# Designing a nanobody against a GntR family transcriptional regulator

Target, a GntR family transcriptional regulator from Gammaproteobacteria (possibly a single domain): MTNLTITQIEEKLCAIIADVKRIASNDVSLNANDDFINKYHLTSMDAVSLSVRISEDFGFGFGQEAEDIDGLASFGSLTQLIQKRVA

Starting nanobody, numbered sequentially along the chain: EVQLVESGGGLVQAGGSLRLSCVASGINIETRILAWYRQPPGNERDWVATILLVLTAYADSVKGRFTVSRDNAKNTLYLQMNSLEPEDTATYYCWDKKTDIWGQGTLVTVSS

Computed backbone of the complex, before any changes:
């Protein structure tokens, strides 16, 4: 099990969001408090893709628990949730 | 000004169904994390269901019986409650996570 840093998790998440939205990774800029779903206009299909990508890239099931949905409130809450799950 | 207004509560016999509505104003519910909670008489508020986009989660006690959904055109959150039991008797509240605003609640009474 890799011990990812918060910065590594953030970088992977930005790349995932860029891929899901089909934009360049350099065009994704997020701070901890950002509501990335609204900022990048994620649709229901985007949310499904995001859940699949998080599950695959971090190696745990994501998207079926209340905690997972609550984690999608902001970039920071999602990063912290992932850090907790991969620790 | 953000407001959430629940409706659709009432008296229903065990085994029956009700659909609750939560009409939102001052926010667009389309990309919000919204939830239903319930408060049984004399008890604390319990989580029931959460929704974001198509992602949903349910308390174990209501899985398979309750369904949360929304209608973006009406800016309304729904809770479809089937196979109701007396233990489902409670005041039901909708909640917007971002603003931490609650509706005033709608009472559901399930008689045996």
């Amino acid at each position: 099990m890799t011990n990812l840093t918060i910065t590594q998790i953030e970088e992977k998440l930005c790349a995932i969001i860029a891929d899901v939205k089909r934009i360049a990774s350099n065009d994704v800029s997020l701070n901890a408090n950002d509501d990335f779903i609204n900022k990048y206009h994620l649709t229901s299909m985007d949310a499904v893709s995001l859940s699949v990508r998080i599950s695959e890239d971090f190696g745990f099931g994501f998207g079926q628990e209340a905690e997972d949905i609550d984690g999608l409130a902001s970039f920071g809450s999602l990063t912290q949730l992932i850090q907790k799950r991969v620790a | 000004e953000v407001q959430l207004v629940e409706s659709g509560g009432g008296l229903v016999q065990a085994g029956g169904s009700l659909r609750l509505s939560c009409v939102a104003s001052g926010i667009n519910i389309e990309t919000r994390i919204l939830a239903w909670y319930r408060q049984p008489p004399g008890n604390e508020r319990d989580w029931v269901a959460t929704i974001l986009l198509v992602l949903t989660a349910y308390a174990d006690s209501v899985k398979g019986r309750f369904t949360v959904s929304r209608d973006n055109a009406k800016n309304t959150l729904y809770l479809q409650m089937n196979s109701l039991e007396p233990e489902d008797t409670a005041t039901y509240y909708c909640w917007d996570k971002k603003t931490d605003i609650w509706g005033q609640g709608t009472l559901v009474t399930v008689s045996s």

All structures and all gains or losses in binding are computed predictions, unconfirmed by measurement.

## 1. A57E

The change A57E, in the nanobody's CDR2, gives a variant far inferior by the score to the starting design, which remains the running best. A57 rests against target A66, whereas the glutamate variant cannot be placed reliably on the target. A long, charged side chain probably does not fit this close nonpolar contact.

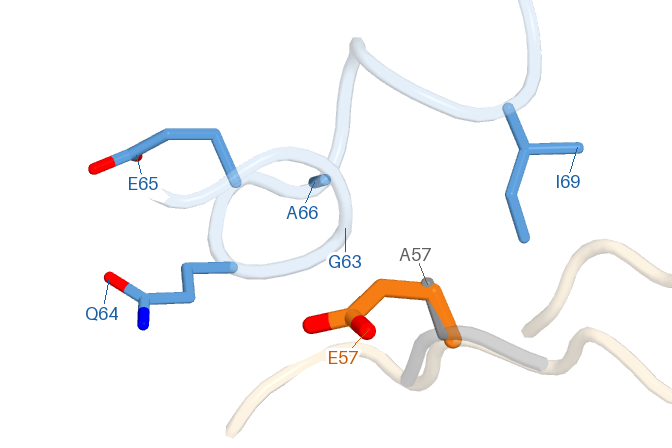
A57E near target E65, A66 and I69, with the old side chain gray, the new one orange and target residues blue. The close-ups each come from a single predicted structure, whose polar contacts are dashed; a bond that most other predictions lack is treated as absent in the text.

## 2. L53P

With L53P in CDR2, the variant is far inferior by the score and is discarded. The leucine lies across target T43, S44 and A47; with proline, no dependable binding position emerges. Proline has less reach and restricts the backbone, and either could disrupt the loop's fit.

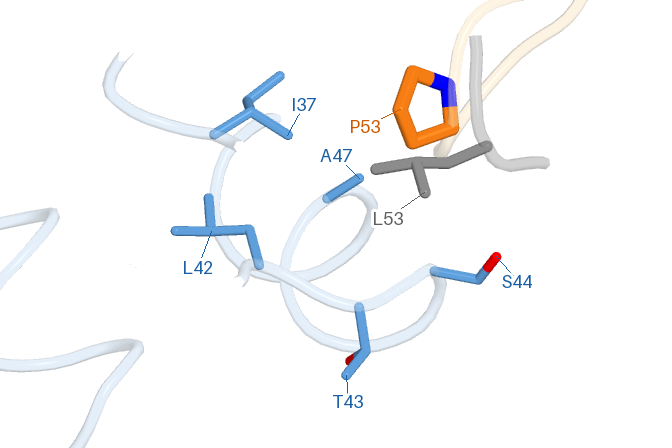
L53P laid onto the earlier design's pose, near target T43, S44 and A47.

## 3. T50Q

T50Q, also in CDR2, is superior by the score and becomes the running best. Threonine touches only target I69. Glutamine keeps that contact and adds hydrogen bonds to target D70 and the backbone of target A66, while nanobody K97 gains a salt bridge with D70. The longer side chain appears to bring its amide within reach of polar partners that threonine misses.

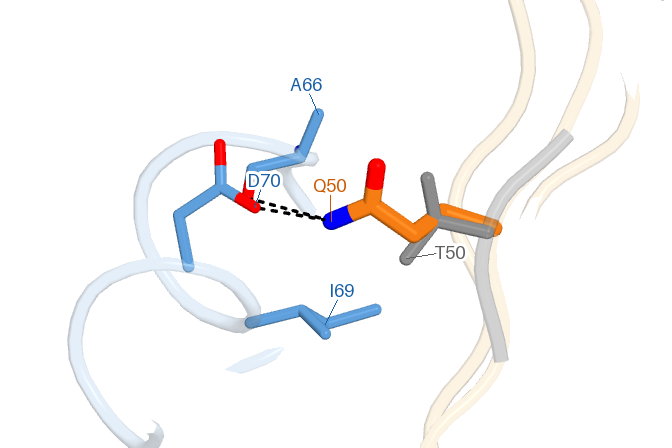
T50Q with target A66, I69 and D70.

## 4. V54I

The CDR2 change V54I leaves the score about level, so it is not kept. Both side chains lean on target S44, and both residues hydrogen-bond to it through their backbone. Nanobody L53 picks up target I37, but the extra carbon at position 54 finds no new partner.

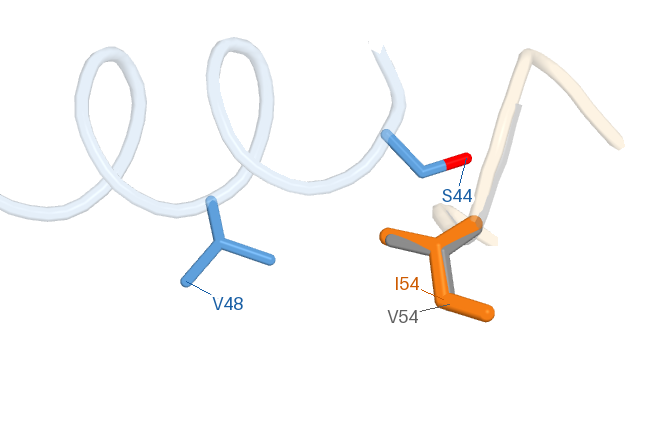
V54I beside target S44 and V48.

## 5. L52G, L53W, L55A and A57V

Together, the CDR2 changes L52G, L53W, L55A and A57V are far inferior by the score, and none is retained. In the running best, L52 meets target I37, I69 and L72, and L55 meets A47 and I69. Shrinking both removes much hydrophobic surface, while positions 53 and 57 grow bulkier against target T43, S44 and A47 and target E65 and A66, respectively. The variant's placement is uncertain, and no single change can be blamed.

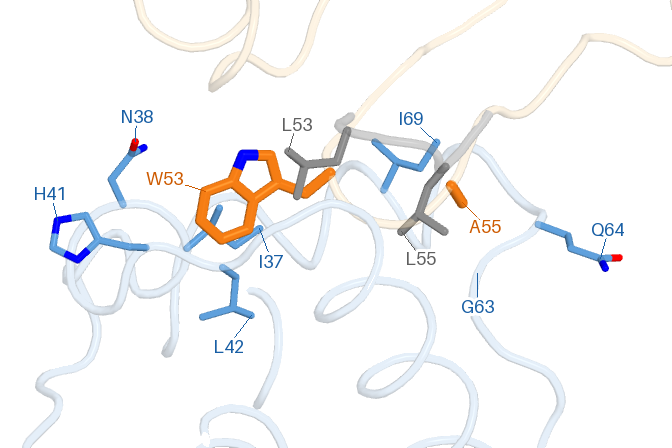
L53W and L55A laid onto the earlier design's pose, near target I37, L42 and I69.

## 6. L55H

By the score, L55H in CDR2 is far inferior to the running best, and leucine stays. Leucine contacts target A47 and I69. Histidine holds I69 and forms a hydrogen bond to target S51, but loses A47. That bond probably cannot repay the cost of putting a small polar ring in largely hydrophobic surroundings.

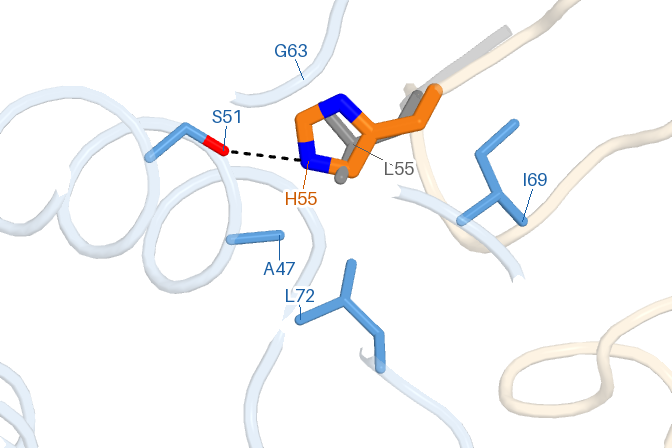
L55H among target A47, S51, I69 and L72.

## 7. I33Y, L52I, L53F and K98R

A variant combining I33Y in CDR1, L52I and L53F in CDR2, and K98R in CDR3 is far inferior by the score and is dropped. It yields no trustworthy model of the complex. Previously, I33 lies against target I69 and A73, the leucines cover target residues including I37 and A47, and K98 pairs with target D35. Arginine preserves the charge, so the new rings or altered branching may be responsible, but their effects cannot be separated.

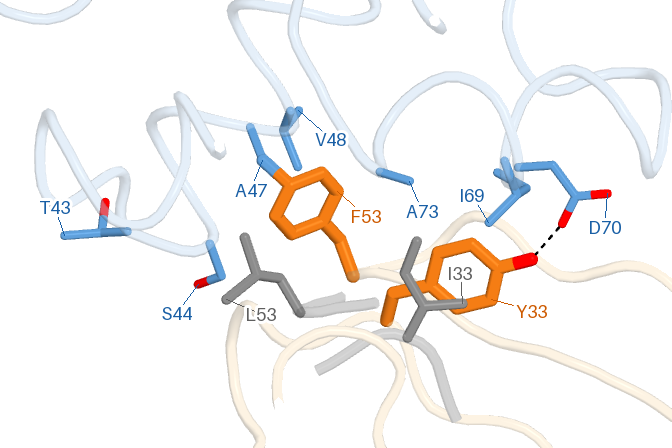
L53F and I33Y near target S44, A47, I69 and A73.

## 8. I33W, Q50R, L53S and V54Y

The running best also stands against I33W, Q50R, L53S and V54Y, which are jointly far inferior by the score. How this variant would sit is unresolved. Large rings replace compact side chains facing target I69, A73 and S44, serine removes most of the hydrophobic surface at position 53, and arginine replaces the amide bonded to target A66 and D70. Any of these could contribute.

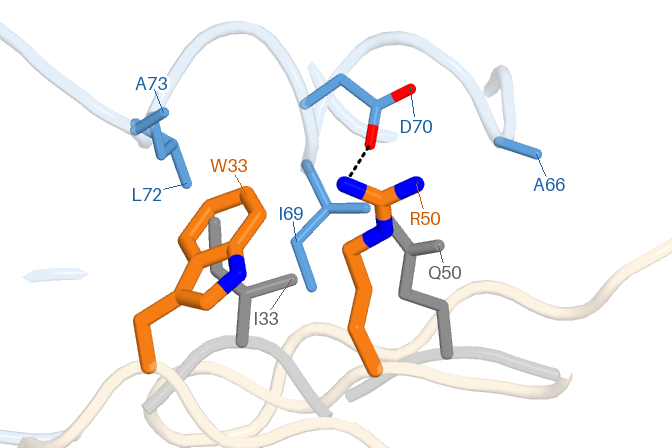
I33W and Q50R near target A66, I69, D70 and A73.

## 9. Q50T, L55I, T56I and D100S

Q50T, L55I and T56I in CDR2, with D100S in CDR3, prove far inferior by the score and are set aside. Threonine 50 gives up both hydrogen bonds, and nanobody L53 loses target T43. Isoleucine 55 still meets target A47 and I69, position 56 only grazes the target, and position 100 has no lasting contact. Given variant 3, losing glutamine is a likely part of the explanation.

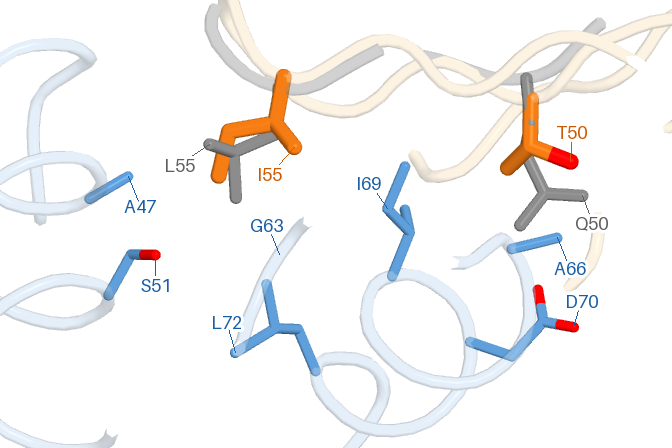
L55I and Q50T near target A47, A66, I69 and D70.

## 10. N28D

N28D, in CDR1, is about equal to the running best by the score and is not adopted. Neither residue touches the target consistently, so the added negative charge probably has little to attract or repel there.

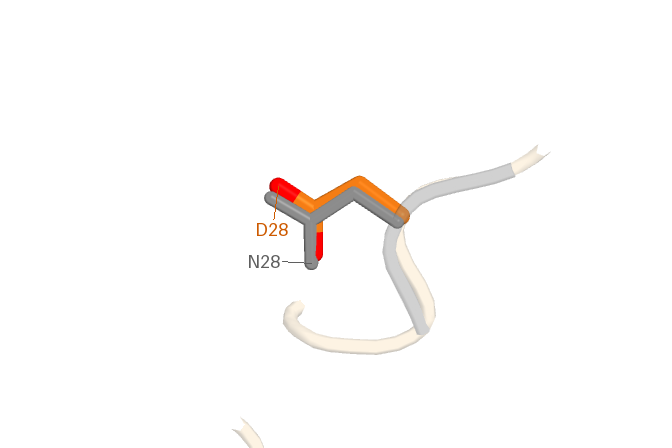
N28D, with no target residue close enough to be drawn.

## 11. L53F

Made alone, L53F is inferior by the score, so leucine is retained. Phenylalanine keeps the contacts with target T43, S44 and A47 and adds I37, but neighboring nanobody V54 no longer rests against S44. The ring may gain its contact by disturbing the loop's fit.

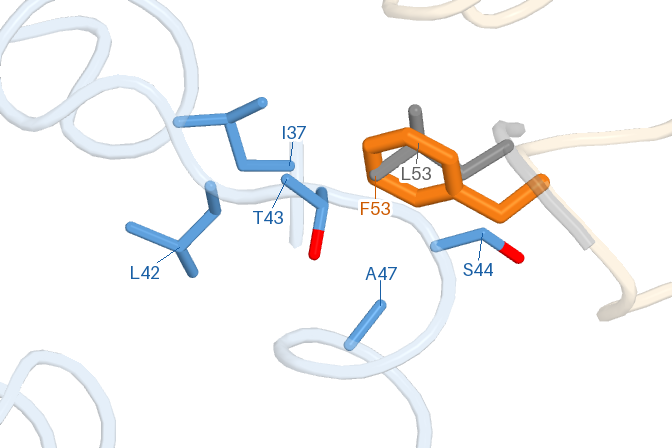
L53F with target I37, T43, S44 and A47.

## 12. L53Y

L53Y comes out far inferior by the score and is also discarded. Tyrosine keeps leucine's partners, reaches target I37 and hydrogen-bonds to the backbone of target L42. However, nanobody L52 loses I37, and V54 loses its packing against target S44. As with phenylalanine, the ring seems to gain contacts at its neighbors' expense.

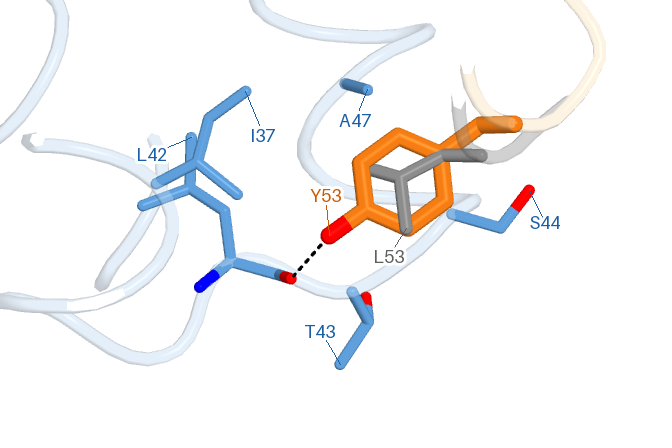
L53Y with target I37, L42, T43, S44 and A47.

## 13. I33A

The CDR1 change I33A makes the variant far inferior by the score, leaving the running best unchanged. Isoleucine covers target I69 and A73, and with alanine the complex cannot be modelled with confidence. A methyl group is probably too short to fill this hydrophobic contact.

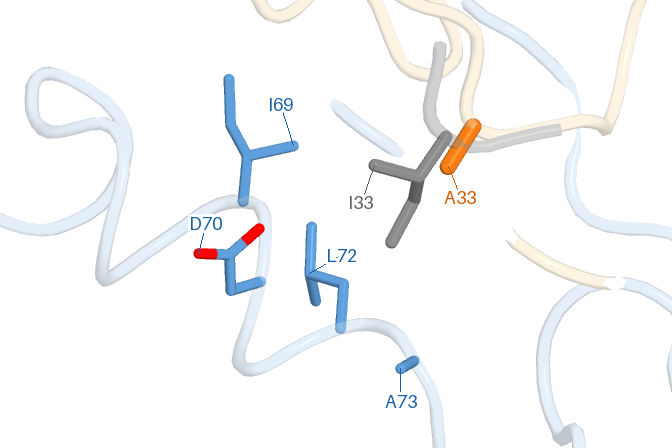
I33A near target I69, D70, L72 and A73.

## 14. V54I, L55W, T56I and T99S

V54I, L55W and T56I in CDR2, with T99S in CDR3, are together superior by the score, and all enter the running best. Tryptophan keeps leucine's contacts with target A47 and I69, extends to L50, F62, G63 and L72, and hydrogen-bonds to S51. Its broad ring system appears to fill a hydrophobic pocket while satisfying a polar group there.

Nanobody I54 keeps target S44 and adds A47 and V48, though its backbone hydrogen bond is lost, and L53 trades target T43 and S44 for I37. Position 56 still only brushes the target, and position 99 has no persistent contact. This variant alone cannot apportion the credit.

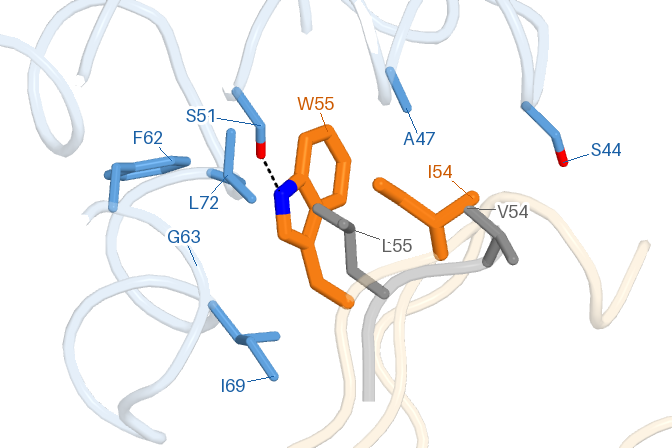
L55W and V54I among target S44, A47, S51, F62, I69 and L72.

## 15. W55L

Reversing one change with W55L is far inferior by the score, so tryptophan stays. Of tryptophan's partners, leucine keeps only target I69. Nanobody L53 regains target T43 and S44, while I54 loses A47. With the other three changes still present, this comparison shows that the running best depends heavily on W55.

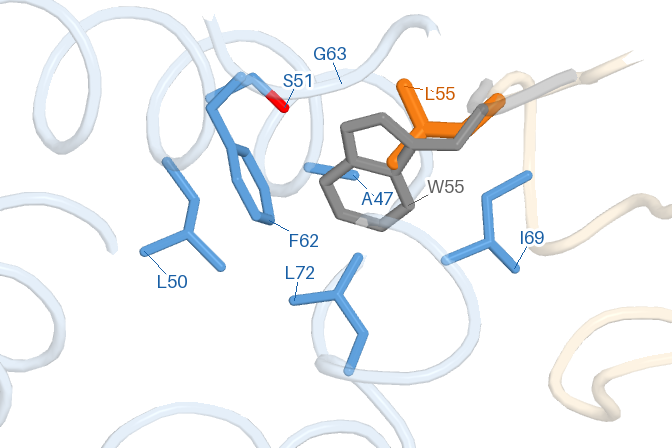
W55L among target A47, L50, S51, F62, I69 and L72.

## 16. I29A

I29A, in CDR1, is superior by the score and joins the running best. Neither side chain makes sustained contact with the target, and nanobody I54 loses target V48. The contacts do not explain the gain.

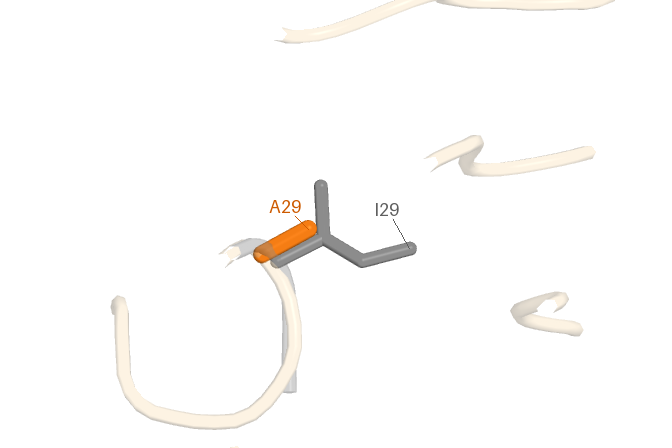
I29A, with no target residue near enough to be shown.

## 17. T31S, L53K, I54N and I56T

T31S in CDR1, with L53K, I54N and I56T in CDR2, is far inferior by the score, and the running best stands. Serine loses threonine's contact with target I37 and its hydrogen bond to N38. Lysine 53 forms a salt bridge with target D35, but nanobody K98 loses its own. Positions 53 and 54 both give up target A47, L52 loses I37, and W55 exchanges F62 for I37; position 56 remains marginal. The more polar loop probably covers the hydrophobic surface less well, though no change is isolated.

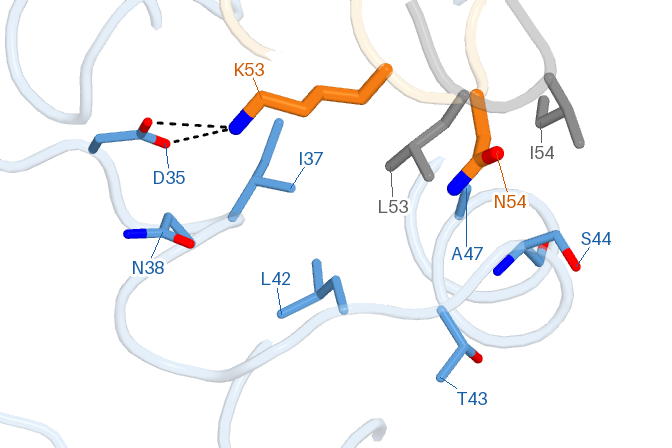
L53K and I54N near target D35, I37, S44 and A47.

## The final design

The best design overall is variant 16, far superior by the score to the start and with a confidently predicted interface. It carries I29A, T50Q, V54I, L55W, T56I and T99S.

Final sequence: EVQLVESGGGLVQAGGSLRLSCVASGINAETRILAWYRQPPGNERDWVAQILLIWIAYADSVKGRFTVSRDNAKNTLYLQMNSLEPEDTATYYCWDKKSDIWGQGTLVTVSS

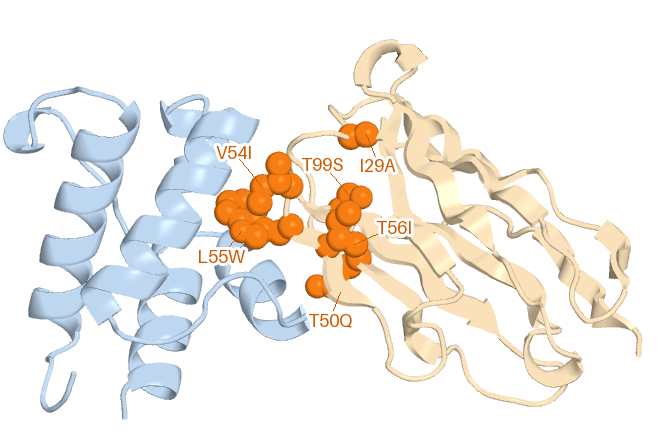
The final complex, with the target pale blue, the nanobody pale orange and side chains that differ from the start as orange spheres.

## What the predictions favor

The predictions favor a largely hydrophobic CDR2 with well-placed polar groups. Nanobody position 55 does best with tryptophan, filling the space among target A47, L50, F62, G63, I69 and L72 and bonding to S51. Position 50 favors glutamine, which reaches target D70 and the backbone of A66.

Around these, medium-sized aliphatic side chains suit the target: nanobody I33 against I69 and A73, L52 against I37 and L72, L53 against I37 and A47, and I54 against S44 and A47. Nanobody A57 and framework W47 meet target A66, while T31 bonds to target N38 and K98 pairs with target D35. Apart from I33, L53, I54 and A57, these supporting residues are never tested individually. Alanine is preferred to isoleucine at position 29, for unclear reasons.

The changes to avoid in the nanobody are alanine at 33, proline or aromatic rings at 53, histidine or a return to leucine at 55, and glutamate at 57. A new hydrogen bond or salt bridge is predicted to help this interface only when the surrounding hydrophobic fit survives.